# Fitting a minibinder to an IrrE N-terminal-like domain

A tryptophan, flanked by proline and serine, marks a loop on the target, a bacterial IrrE N-terminal-like domain-containing protein. This loop and the neighbouring helices form the site for a helical minibinder of 78 residues. Every structure and binding effect described here is a model prediction, and none comes from an experiment.

Target sequence: MFHPWRALRTLTHVVVVWARPHPTAPAATDGATVIWLDPRMTQAERRCALTHELVHLEHGHRGCQPPAVEHAVRAAAARQLITLEQLADALPWSMSLDELADELWVTPLVLTDRLAGLTRTEREHLAALATEHSA

Starting binder: QNKNRPATFEEAQQFSKEILEVIFSTRKFVKESDHSEEDKKKFNKTLALLLKELILSEKVIEFEKVLEESKKFKKLVQ

The binder's first helix runs from target His71 and Arg74, past Leu115, to the loop holding Trp93, where binder Phe24 and Arg27 sit. Its second helix meets the target around Arg123 and Ala127. Each variant makes one replacement in the parent, meaning the best design so far.

## The middle of the first helix

Binder Leu20 rests against target Leu115. What does the much larger side chain of Leu20Trp do?

Result: Predicted affinity falls, and the starting design remains the parent. The tryptophan reaches target Leu91 and Leu97 as well as Leu115, but binder Ser16 loses its contacts with Leu115, and binder Gln13 leaves target Ala116. The bulky ring may gain its own contacts at its neighbours' expense.

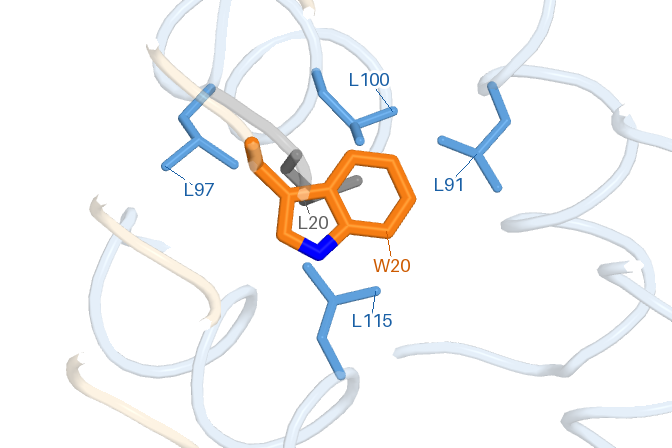
Leu20Trp, with the old side chain in gray, the new one in orange, and target Leu91, Leu97, Leu100 and Leu115 in blue. These views use one predicted model apiece and draw its polar contacts as dashes; the text goes by what most predictions agree on, which may be fewer bonds.

One turn away, binder Ser16 touches target Leu115 and hydrogen-bonds to its backbone. How does Ser16Tyr fare?

Result: The variant is a far better predicted binder and becomes the parent. Tyr16 gives up the hydrogen bond but still lies against Leu115, and its ring probably covers this nonpolar surface more fully. Other shifts may contribute: binder Glu21 meets target Leu97, binder Leu51 meets target Leu91, and binder Glu58 forms a salt bridge with target Arg123. Meanwhile, binder Leu20 leaves Leu115, and binder Ile55 loses its backbone hydrogen bond to Arg123.

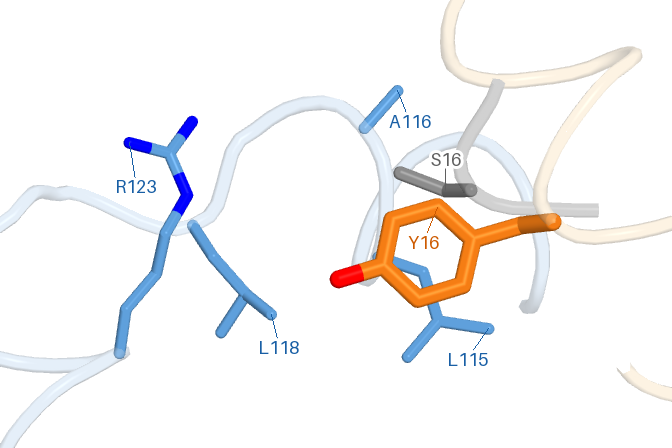
Ser16Tyr beside target Leu115, Ala116, Leu118 and Arg123.

Binder Glu21 now leans on target Leu97. What happens when Glu21Asp keeps the charge but shortens the side chain?

Result: Predicted affinity is about the same, so the parent keeps Glu21. Aspartate only grazes Leu97, which suggests that this contact is worth little.

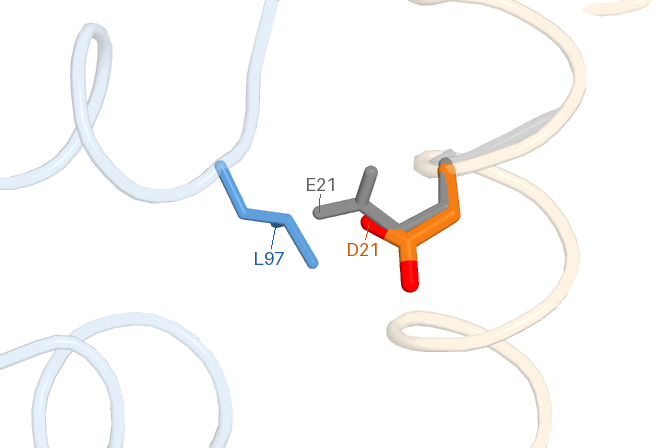
Glu21Asp next to target Leu97.

## The second helix and the ends of the first

On the second helix, binder Leu56 contacts target Glu124 and Ala127. What comes of placing a positive charge here with Leu56Lys?

Result: The variant is level with the parent in silico and is set aside. Lysine keeps the Ala127 contact but forms no salt bridge with Glu124, while binder Lys52 gains a hydrogen bond to target Thr131. Opposite charges placed near each other do not necessarily pair.

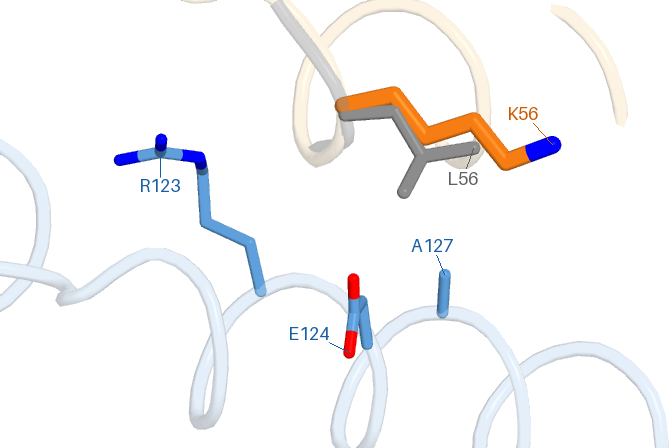
Leu56Lys with target Arg123, Glu124 and Ala127.

Binder Arg27 hydrogen-bonds to the backbone of target Leu91, Pro92 and Ser94, and lies against Pro92 and Met95. How does the shorter, neutral amide of Arg27Asn compare?

Result: This is a poorer predicted binder, and Arg27 stays. Asparagine touches target Leu97 instead, and the hydrogen bonds to the loop are gone. Arginine's reach and its array of donors probably suit the backbone carbonyls in a way that a short amide cannot.

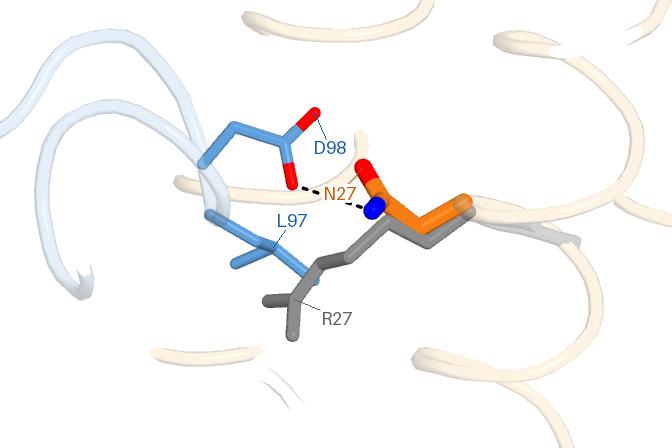
Arg27Asn near target Leu97 and Asp98, with the old binder laid onto the new pose.

At the other end of the first helix, binder Phe9 sits against target His71, Asp113 and Ala116. What follows when Phe9Val swaps the ring for a small branched group?

Result: Predicted affinity hardly moves, and the parent is retained. Valine just brushes Ala116, and hydrogen bonds disappear from binder Glu10 to target His71 and from binder Gln13 to target Arg74 and Thr112. The contacts do not explain why these losses cost so little.

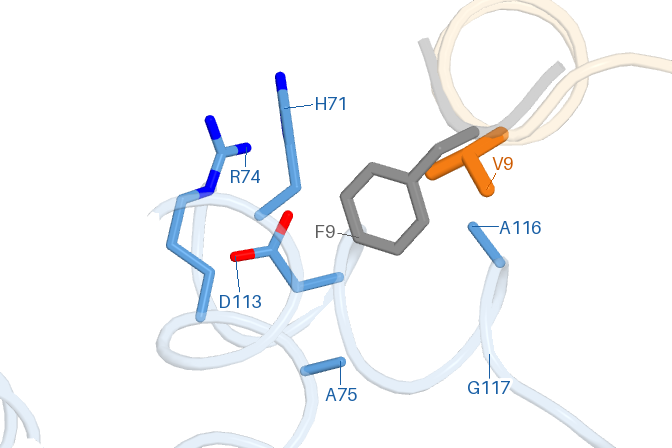
Phe9Val among target His71, Arg74, Ala75, Asp113, Ala116 and Gly117.

Binder Arg27 reaches the backbone of the target loop with its side chain. What is the effect of Arg27Gly, which leaves no side chain at all?

Result: The variant underperforms by a wide margin in silico and is dropped. Glycine makes only glancing contact with target Met95. Losing the hydrogen bonds and the packing is the likely cause, and glycine's flexibility may also weaken the helix.

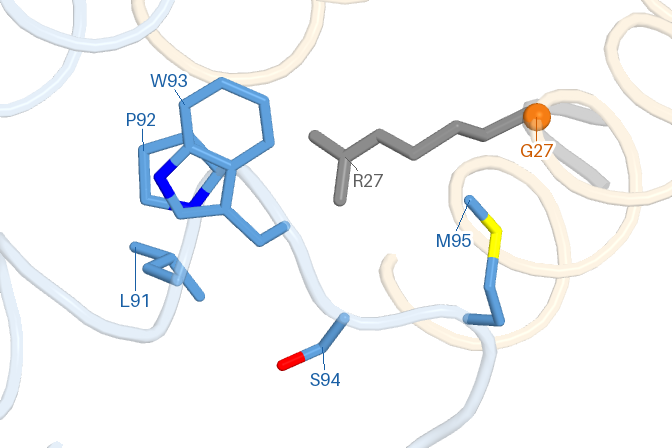
Arg27Gly beside target Leu91, Pro92, Trp93, Ser94 and Met95.

Binder Lys52 lies across target Ala127 and Thr131. Does removing its charge with Lys52Gln matter?

Result: There is no clear change in predicted affinity, so Lys52 remains. Glutamine keeps only the Thr131 contact, implying that neither the charge nor this residue's contact with Ala127 is essential.

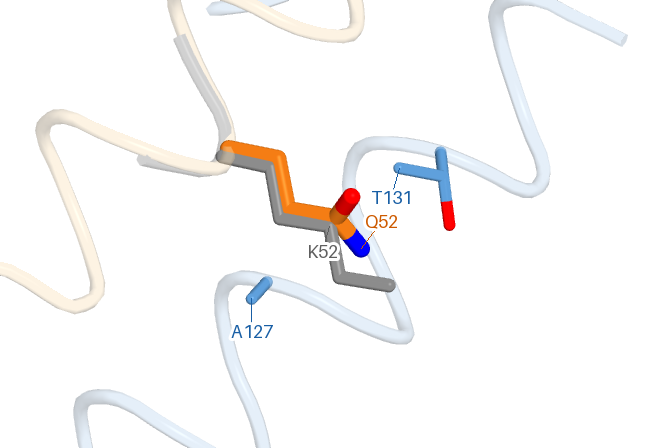
Lys52Gln with target Ala127 and Thr131.

Binder Lys41, also on the second helix, has no lasting contact with the target. What does the charge reversal Lys41Glu bring?

Result: Variant and parent are comparable predicted binders, and the parent stands. Glutamate finds no steady partner either, presumably because the position lies outside the interface.

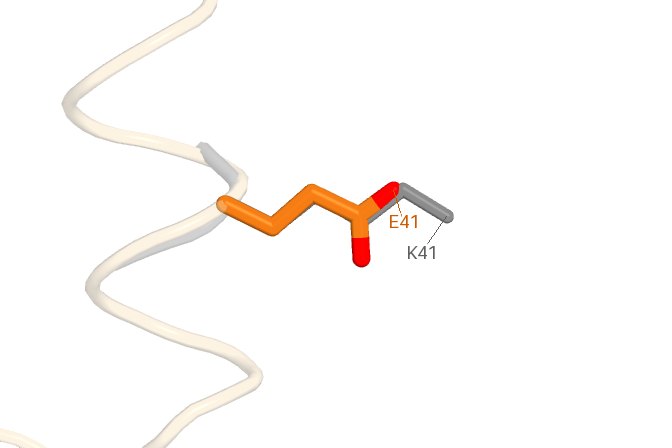
Lys41Glu, with no target residue close enough to be drawn.

Back on the first helix, binder Glu10 hydrogen-bonds to target His71. How does the design respond to Glu10Thr?

Result: Predicted affinity holds steady, and the replacement is not kept. The shorter threonine scarcely reaches His71, so that hydrogen bond appears dispensable.

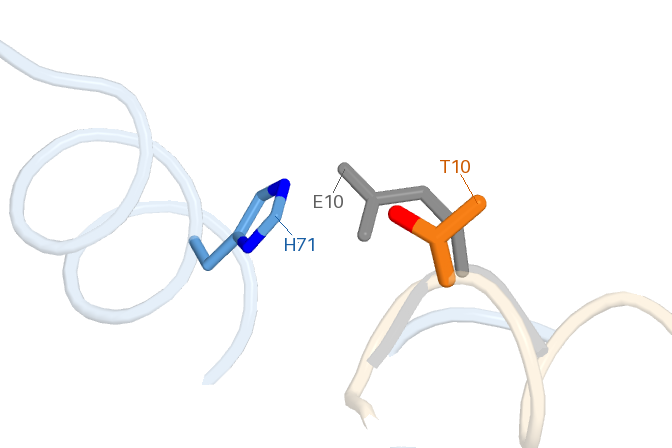
Glu10Thr next to target His71.

Binder Gln13 hydrogen-bonds to target Arg74, Thr112 and Asp113, and rests on Thr112 and Ala116. What does Gln13Lys do among these mixed charges?

Result: It roughly ties with the parent in silico and is not carried forward. Lysine forms a salt bridge with Asp113 and touches Thr112 and Ala116, while binder Glu10 pairs with target Arg74. However, the lysine also sits near that positive arginine, and repulsion may cancel the gains.

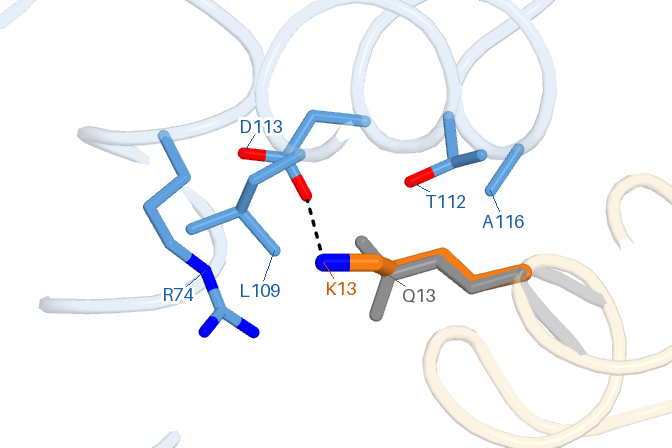
Gln13Lys among target Arg74, Leu109, Thr112, Asp113 and Ala116.

## The loop around target Met95

Binder Lys28 touches target Met95. What changes when Lys28Phe offers the methionine an aromatic ring?

Result: Predicted affinity is essentially unchanged, and Lys28 stays. Phenylalanine touches Met95 too, so the hydrocarbon part of lysine may already supply what this contact can use.

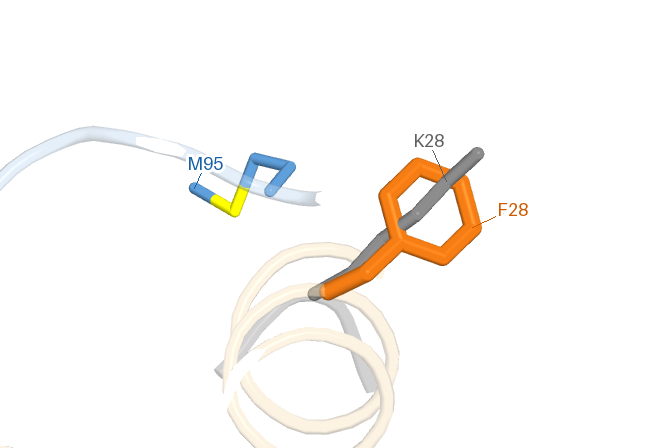
Lys28Phe beside target Met95.

Next door, binder Arg27 both covers target Pro92 and Met95 and bonds to the loop backbone. How does a large nonpolar residue fare there, in Arg27Phe?

Result: Predicted affinity falls sharply, and the parent keeps its arginine. The binder adopts a different pose, with Phe27 against target Leu97 and Asp98. Taken with the asparagine and glycine variants, this suggests that the loop needs hydrogen-bond donors on a long side chain, and that bulk alone is no substitute.

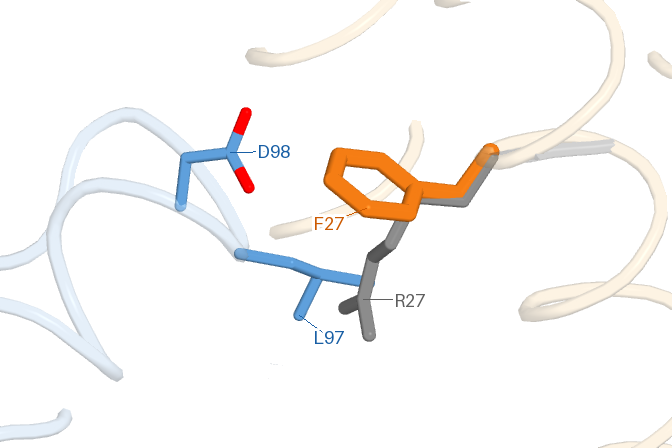
Arg27Phe near target Leu97 and Asp98, with the old binder laid onto the new pose.

## The polar patch and the supporting helix

Binder Glu10 has target His71 as its hydrogen-bond partner. What if Glu10Tyr presents an aromatic hydroxyl instead?

Result: The variant performs much like the parent in silico and is passed over. Tyrosine makes no persistent target contact, and binder Gln13 loses its hydrogen bonds to target Arg74 and Thr112. As with Phe9Val, those bonds seem to count for little.

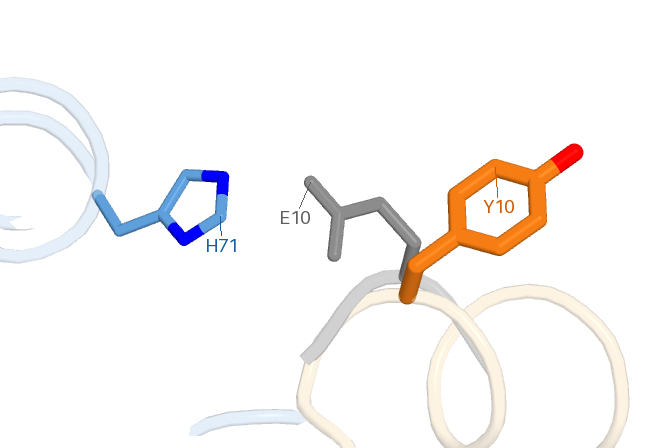
Glu10Tyr with target His71.

Binder Ile61, on the third helix, makes no regular contact with the target. Does the polar replacement Ile61Asn have any effect?

Result: Predicted affinity stays about where it was, and Ile61 is retained. Asparagine does not engage the target either, which probably accounts for the indifference.

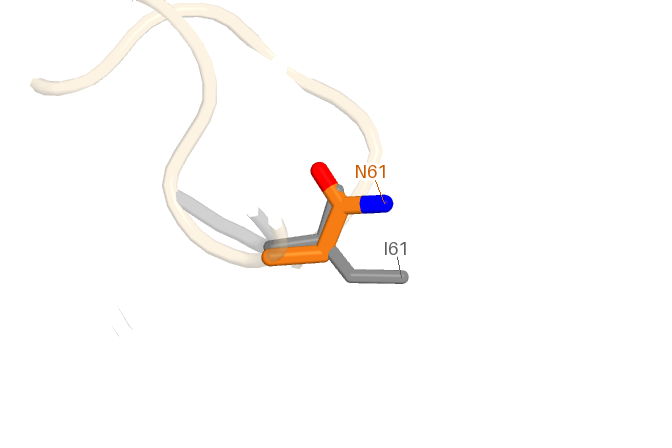
Ile61Asn, with no target residue near enough to be shown.

The amide of binder Gln13 bonds to target Arg74, Thr112 and Asp113. What happens when Gln13Ser puts a short hydroxyl side chain in its place?

Result: Predicted affinity rises, and this variant becomes the parent. Serine hydrogen-bonds to Thr112 and Asp113 and adds a bond to the Asp113 backbone. Binder Phe9 gains contact with target Arg74 and Ala75, and binder Glu10 trades target His71 for a salt bridge with Arg74, although binder Glu58 loses its bridge to target Arg120. The smaller residue may let the helix settle more snugly while still satisfying the polar groups.

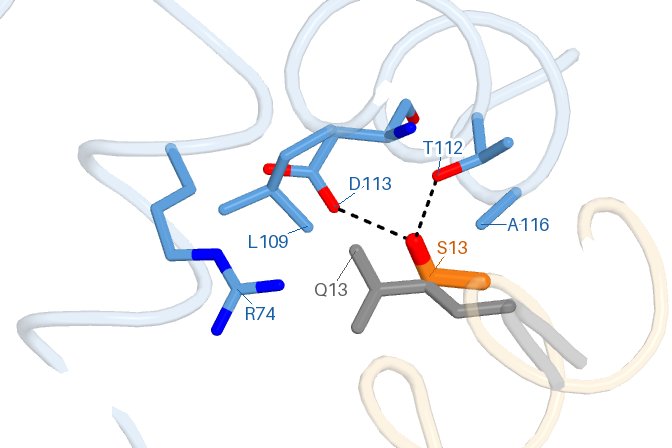
Gln13Ser among target Arg74, Leu109, Thr112, Asp113 and Ala116.

In this parent, binder Glu10 pairs with target Arg74. What does Glu10Gln, similar in shape but uncharged, do?

Result: It is about as good a predicted binder as the parent, which keeps Glu10. Glutamine rests against target His71 and the salt bridge is lost, suggesting that the bridge contributes little.

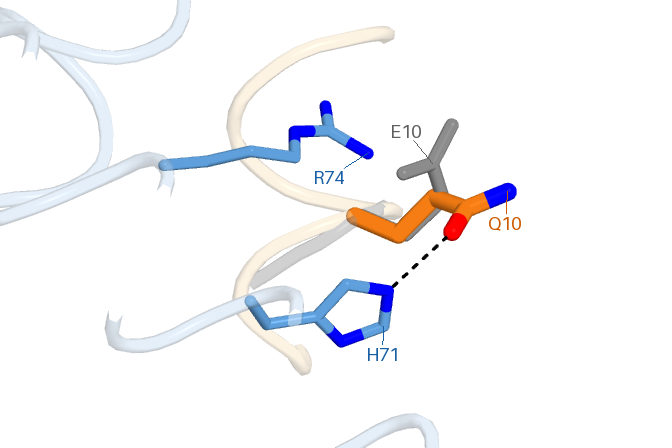
Glu10Gln beside target His71 and Arg74.

## The whole interface

The best design carries Ser16Tyr and Gln13Ser. It far outperforms the starting binder in silico, and its interface is predicted with confidence.

Final binder: QNKNRPATFEEASQFYKEILEVIFSTRKFVKESDHSEEDKKKFNKTLALLLKELILSEKVIEFEKVLEESKKFKKLVQ

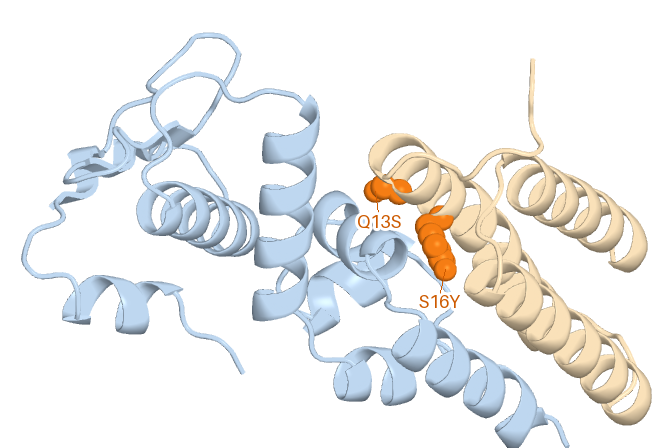
The final complex, with the target in pale blue, the binder in pale orange, and the side chains that differ from the start as orange spheres.

The predictions favor a first helix with tyrosine at position 16, lying over target Thr112, Leu115 and Ala116, and a small hydrogen-bonding serine at 13, facing target Thr112 and Asp113. They also favor arginine at 27, long enough to bond to the backbone of target Leu91, Pro92 and Ser94. Binder Phe24 provides nonpolar contact with the loop and target Leu97 and Leu100, as do binder Leu51 and Ile55 with the target helix around Ala127, though these positions are untested.

The replacements tried at binder positions 9, 10, 21, 28, 41, 52, 56 and 61 make little predicted difference, even when a hydrogen bond or salt bridge disappears. What the predictions disfavor is a bulky tryptophan in place of Leu20, and a short or nonpolar residue at 27 that lets go of the target loop.